Mutating a nanobody against a PadR domain

The starting design is a nanobody that sits across helices, strands and a loop of its target, a PadR N-terminal domain-containing transcription regulator from Actinomycetes. Every structure here, and every gain, loss or lack of change, is computed rather than measured.

Target sequence: MNHTRSLPEPGDEPDGREATAIHLQELRRGTVVLACLRLLAQPGYGYGLLEDLQARGFDTDANTLYPLLRRLEKQGHLLSEWNTDEARPRKFYRTSAEGHRLAEALTDDFRAIAAAISDLPQEN

Starting nanobody: EVQLVESGGGLVQPGGSLTLSCAASGSIEEDNFHAWYRQAPGKKRELVAGINEKGRTYYADSVKGRFTISRDNAKNSVYLQMNSLRAEDTAVYYCAVFYWDGEWSGHWGQGTLVTVSS

Here is the predicted structure of the unmutated complex.
């Protein structure tokens, strides 16, 4: 299903809730790789992973997730196989040893960023 | 949008050979699994052979060593070379393509009949 949003007219601005949501999604965008690597510690199919990500608040869709999984596999962070034991073959993924090391590094950096932000001046 | 058209079926004697072809029209997703299925009268449709986007092949035990699947990406086509045919290979053969993103994302051809008989 294609859903095309009309461009805003000149002078039309997103309301405050919509603008906040855009910034929250951009903050999360850099963490989708980490979420994928962590969720695929157990083997999984792409459609199940998409549902898990969406349920946890990641704003992603199949057109975004496909290229990401392909890139992670080409980089060696995911392994994939086709399961032909059922009526239809389905591609599944799991995080490789290198992928787990990347997930650990990303987790460590995420924690360091959180600590650094907590040290910044706040209003009050 | 994607259409798959099989050809090459027919009547052949036991021990004979046939080559089935599957031509695809339209855009195929990069991560794909092309497959040949067959269905004999009164039986469930079964996977016979498959080939993924990287060229890795899969075969049912009943056809290993006799059938060979191949693909030609320039012609957007997949082939099934069937050798040493037996009466139990008689079936309608279907070509299909499946994608990573879900169990419902595939396309099927209309089938081609292979009859192995004296």

Numbering is sequential along each chain, not by an antibody scheme. The binder's Phe33, Leu47, Asn52, Tyr58 and Phe98 cover a patch formed by target Trp82, Thr84, Arg88 and Pro89. Charged residues in CDR1 and CDR2 pair with target Arg70, Glu73, Lys74 and Lys91, while Trp100 and Asp101 in CDR3 meet target Tyr66. Each trial is compared with the baseline, the best design so far.

Trial 1. What does p.Phe98Ser do in CDR3? Result: The modelled interaction gets much weaker, and Phe98 stays. Its ring rests against target Arg88 and Pro89, whereas the serine variant cannot be placed reliably. Serine is probably too small and polar to fill that space.

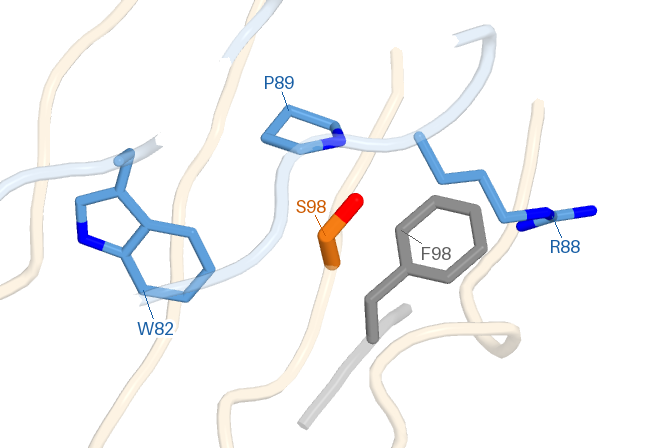
The p.Phe98Ser site, with the old side chain gray, the new one orange, and target Trp82, Arg88 and Pro89 blue. Each close-up shows one of several predicted models, with close polar atoms joined by dashes; some don't hold up in repeat predictions, and the text doesn't count them.

Trial 2. How does p.Glu103Asp, a shorter acid in CDR3, fare? Result: The modelled interaction is about the same, so the baseline stands. Neither acid keeps contact with the target. Binder Asp101 loses its hydrogen bond to target Tyr66 at no evident cost.

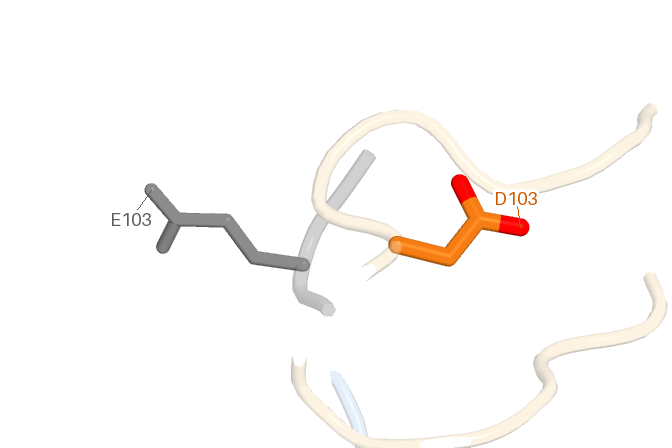
The p.Glu103Asp site, with the old binder laid onto the new pose and no target residue near enough to draw.

Trial 3. What follows from p.Asp31Trp in CDR1? Result: A far weaker modelled interaction rules this mutation out. Asp31 lies against target Arg70 and forms salt bridges with it and target Lys91. With tryptophan, no dependable pose emerges. Lost charge, added bulk or both may be responsible.

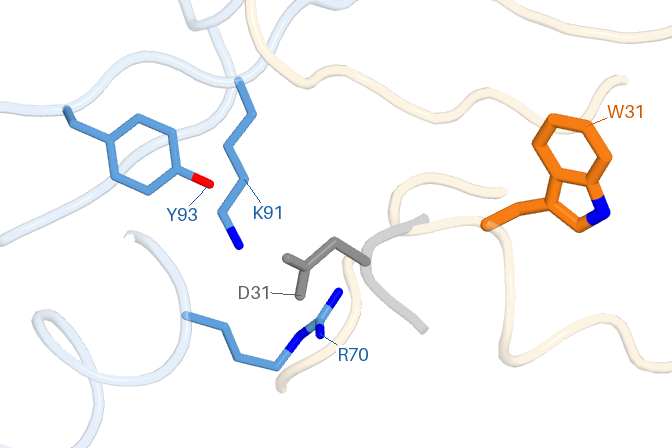
The p.Asp31Trp variant laid onto the earlier pose, with target Arg70, Lys91 and Tyr93.

Trial 4. What is the effect of p.Gly106Asp in CDR3? Result: The modelled interaction gets stronger, and Asp106 joins the baseline. Glycine has no lasting target contact, but aspartate forms a salt bridge with target Arg88, a plausible source of the gain. Elsewhere, binder Asp31 and Trp100 gain packing against target Lys91 and Ala62, respectively, and binder Tyr58 hydrogen-bonds to the target's Trp82 backbone. Binder Asp101 loses its bond to target Tyr66.

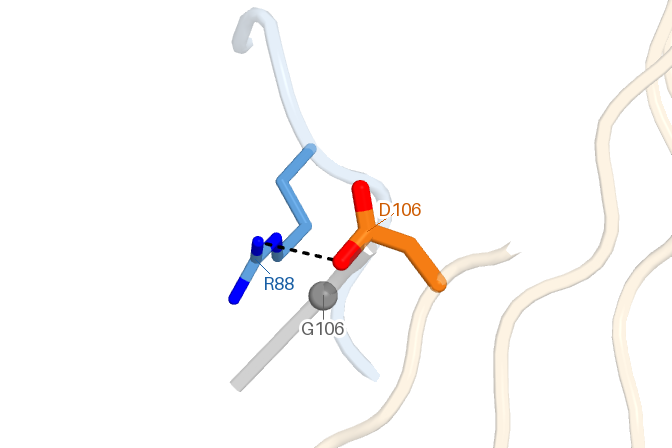
The p.Gly106Asp site with target Arg88.

Trial 5. Does p.Glu30Asp in CDR1 make a difference? Result: The modelled interaction holds level, and the baseline keeps Glu30. The shorter acid gives up the salt bridge to target Lys74 and finds no regular partner, suggesting that this bridge contributes little here.

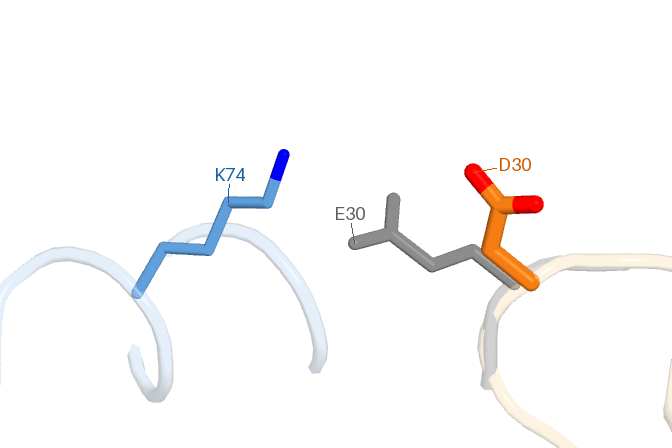
The p.Glu30Asp site with target Lys74.

Trial 6. What happens with p.Trp104Phe in CDR3? Result: There is no clear change in the modelled interaction, so Trp104 remains. In the baseline it stacks or leans against target Tyr66 and hydrogen-bonds to it, while phenylalanine makes no persistent contact. The binder backbone at Tyr99 and Trp100 gains hydrogen bonds to target Arg88, and at Trp100 to target Lys91, which may offset this and other losses.

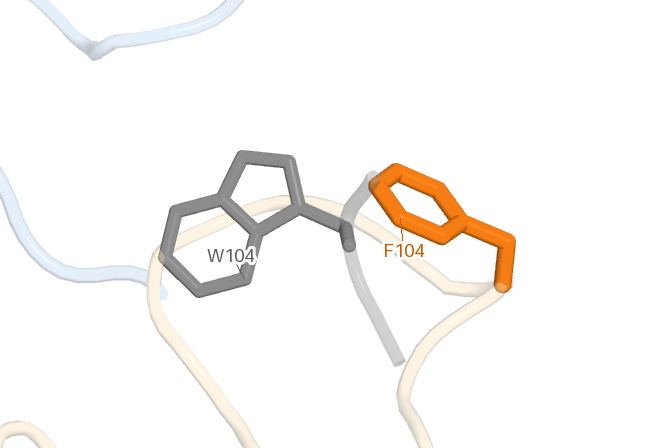
The p.Trp104Phe site, with the old binder laid onto the new pose and no target residue within drawing range.

Trial 7. How does the design respond to p.Asn32Met in CDR1? Result: The modelled interaction is essentially unchanged, and the mutation is dropped. Both side chains only graze target Trp82. A new hydrogen bond from binder Lys54 to target Ser80 brings no apparent benefit.

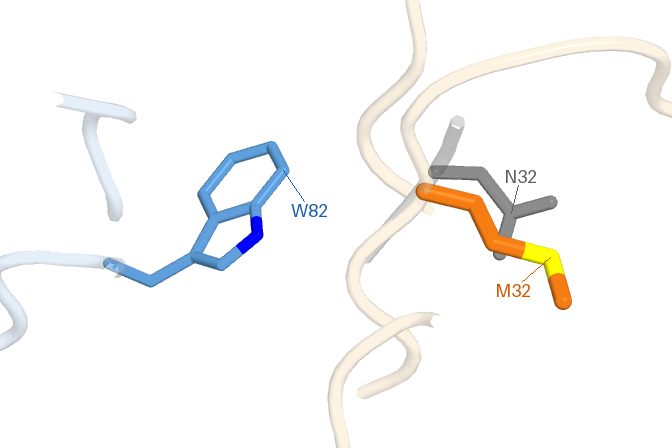
The p.Asn32Met site with target Trp82.

Trial 8. What does p.Gly102Pro do in CDR3? Result: Proline makes the modelled interaction stronger and is carried forward. Glycine just brushes target Asn63, whereas proline settles against target Tyr66. Its ring adds nonpolar surface and may stiffen the loop. Other contacts shift too: binder Trp100 leaves target Ala62 for Arg70 and a hydrogen bond to the Tyr66 backbone, binder Tyr58 gains a hydrogen bond to target Glu81, and binder Trp104 loses its bond to target Tyr66.

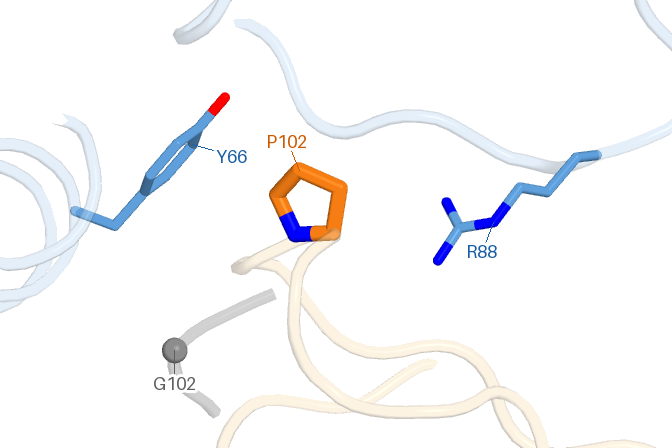
The p.Gly102Pro site with target Tyr66 and Arg88, the old binder laid onto the new pose.

Trial 9. What comes of p.Phe33Leu in CDR1? Result: The modelled interaction stays roughly where it is, and Phe33 is retained. Leucine preserves the packing against target Trp82 and Pro89 but not Thr84, and binder Glu53 loses its hydrogen bond to target Trp82. A smaller hydrophobic side chain seems sufficient here.

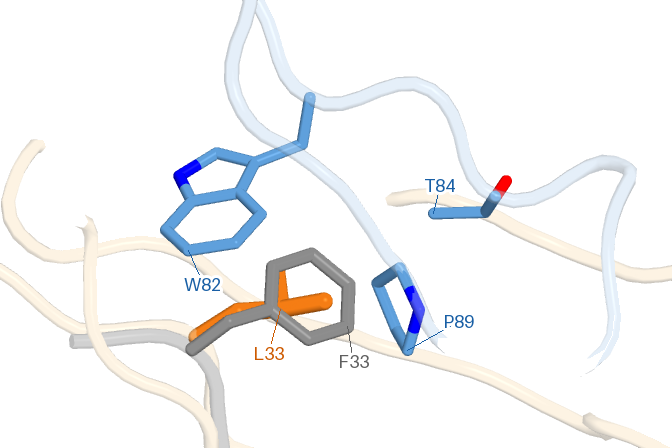
The p.Phe33Leu site with target Trp82, Thr84 and Pro89.

Trial 10. How does p.Tyr58Arg in CDR2 fare? Result: The modelled interaction gets weaker, so Tyr58 stays. Tyrosine covers target Trp82 and Thr84 and hydrogen-bonds to target Glu81, while arginine offers only a hydrogen bond to the Trp82 backbone. Binder Tyr37 also loses its bond to the backbone of target Ala87. The missing ring packing is a likely cause.

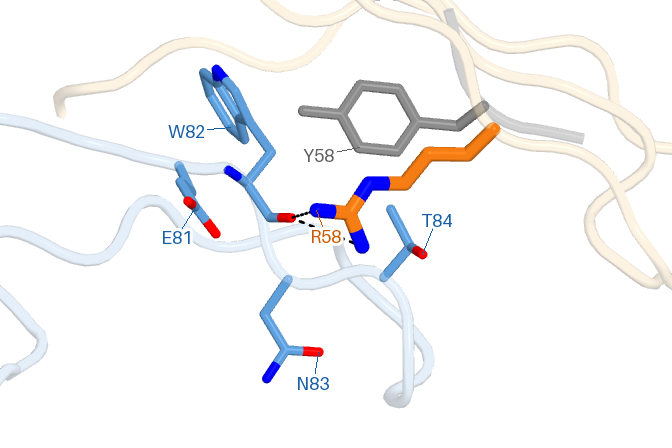
The p.Tyr58Arg site with target Glu81, Trp82, Asn83 and Thr84.

Trial 11. What is the effect of p.Glu30Asp + p.Asn32Ser in CDR1? Result: The modelled interaction grows stronger, and both mutations enter the baseline. Glu30 by now only skims target Arg70 and Lys74, whereas Asp30 forms salt bridges with both. Ser32, like asparagine, hardly reaches target Trp82. The bridges may help, but p.Glu30Asp alone is neutral on the earlier baseline of trial 5 and serine is untested alone, so neither mutation can take the credit.

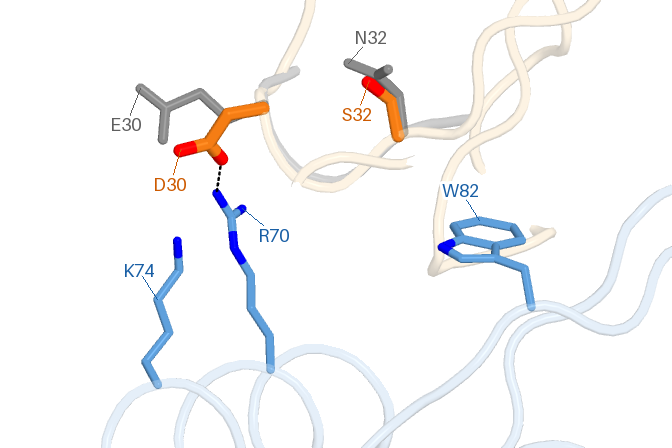
The p.Glu30Asp + p.Asn32Ser sites with target Arg70, Lys74 and Trp82.

Trial 12. What follows from p.Asp101Arg, a charge reversal in CDR3? Result: The modelled interaction is much as before, and Asp101 remains. Both residues lie against target Tyr66, and arginine adds a hydrogen bond to target Asn63. Binder Trp100 trades its bond to the target's Tyr66 backbone for contact with target Trp82. Charge at this position appears to matter little.

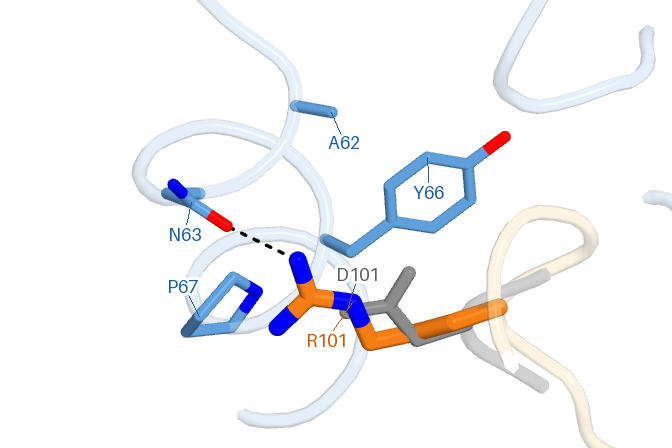
The p.Asp101Arg site with target Ala62, Asn63, Tyr66 and Pro67.

Trial 13. What happens with p.Trp100Pro in CDR3? Result: A stronger modelled interaction makes this the new baseline. Tryptophan rests on target Tyr66 and Arg70 and hydrogen-bonds to the Tyr66 backbone. Proline instead nestles against target Tyr66, Trp82 and Lys91, where its compact, rigid ring may fit better. Binder Lys54 gains hydrogen bonds to the side chain and backbone of target Ser80, although binder Glu29 loses a salt bridge to target Arg70.

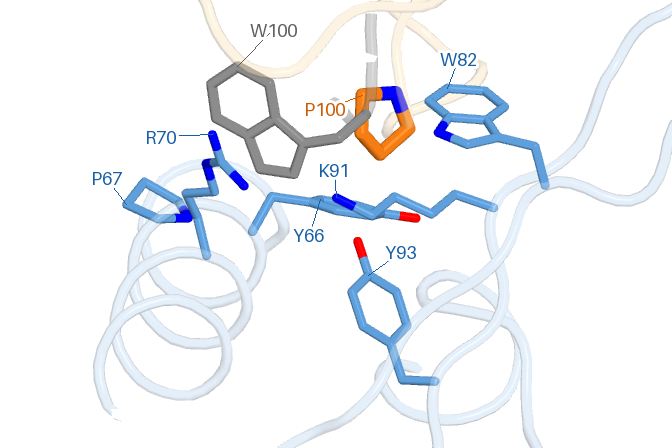
The p.Trp100Pro site with target Tyr66, Arg70, Trp82 and Lys91.

Trial 14. How does the design respond to p.Ser32Pro + p.Pro100Ile, in CDR1 and CDR3? Result: The modelled interaction becomes much weaker, and neither mutation is kept. Ile100 meets the same target residues as proline, while Pro32 loses serine's faint contact with target Trp82. Binder Lys54 loses its bonds to target Ser80, yet binder Asp31 gains a salt bridge to target Arg70. These contacts do not explain so large a drop. Adding or removing proline could reshape either loop, and the two effects cannot be separated.

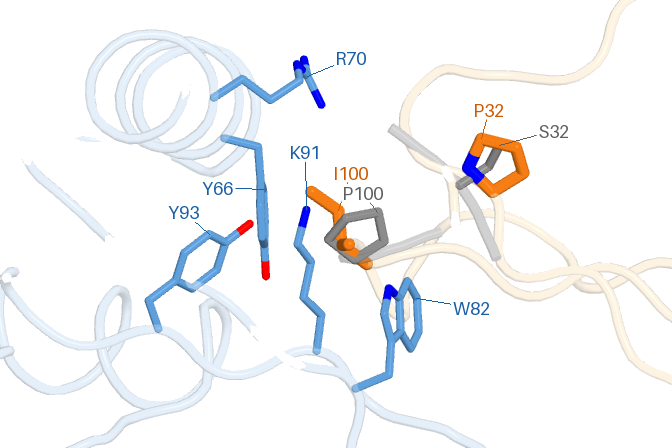
The p.Ser32Pro + p.Pro100Ile sites with target Tyr66, Arg70, Trp82, Lys91 and Tyr93.

Trial 15. What does p.Tyr58Phe do in CDR2? Result: The modelled interaction holds about steady, and the baseline keeps Tyr58. Phenylalanine loses the hydrogen bond and packing with target Glu81 but still covers target Trp82 and Thr84, and binder Asp30 gains a salt bridge to target Lys74. Together with trial 10, this suggests that the ring matters more than the hydroxyl.

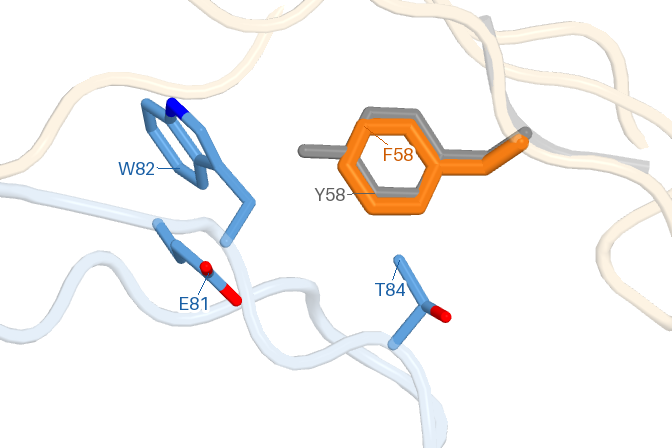
The p.Tyr58Phe site with target Glu81, Trp82 and Thr84.

The best design is the one from trial 13, carrying p.Glu30Asp + p.Asn32Ser + p.Trp100Pro + p.Gly102Pro + p.Gly106Asp. Its modelled interaction is much stronger than that of the starting design, and its interface is predicted with confidence.

Final nanobody: EVQLVESGGGLVQPGGSLTLSCAASGSIEDDSFHAWYRQAPGKKRELVAGINEKGRTYYADSVKGRFTISRDNAKNSVYLQMNSLRAEDTAVYYCAVFYPDPEWSDHWGQGTLVTVSS

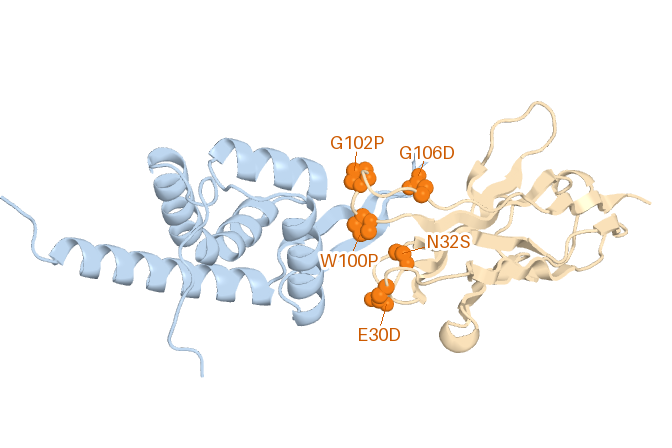
The whole final complex, with the target pale blue, the binder pale orange, and side chains that differ from the start as orange spheres.

Against this target, the predictions favor a binder that covers the strand and loop patch with hydrophobic side chains: phenylalanine at binder position 98 against target Arg88 and Pro89, an aromatic ring at 58 against target Trp82 and Thr84, and phenylalanine or leucine at 33. Around that core they favor acids facing basic residues, with binder Asp31 near target Arg70 and Lys91, Asp106 at target Arg88, and Asp30, introduced together with Ser32, at target Arg70. In CDR3 they favor proline at 100 and 102, near target Tyr66, while positions 101, 103 and 104 tolerate the mutations tried. The changes to avoid are serine at 98, tryptophan at 31, arginine at 58, and proline at 32 combined with isoleucine at 100.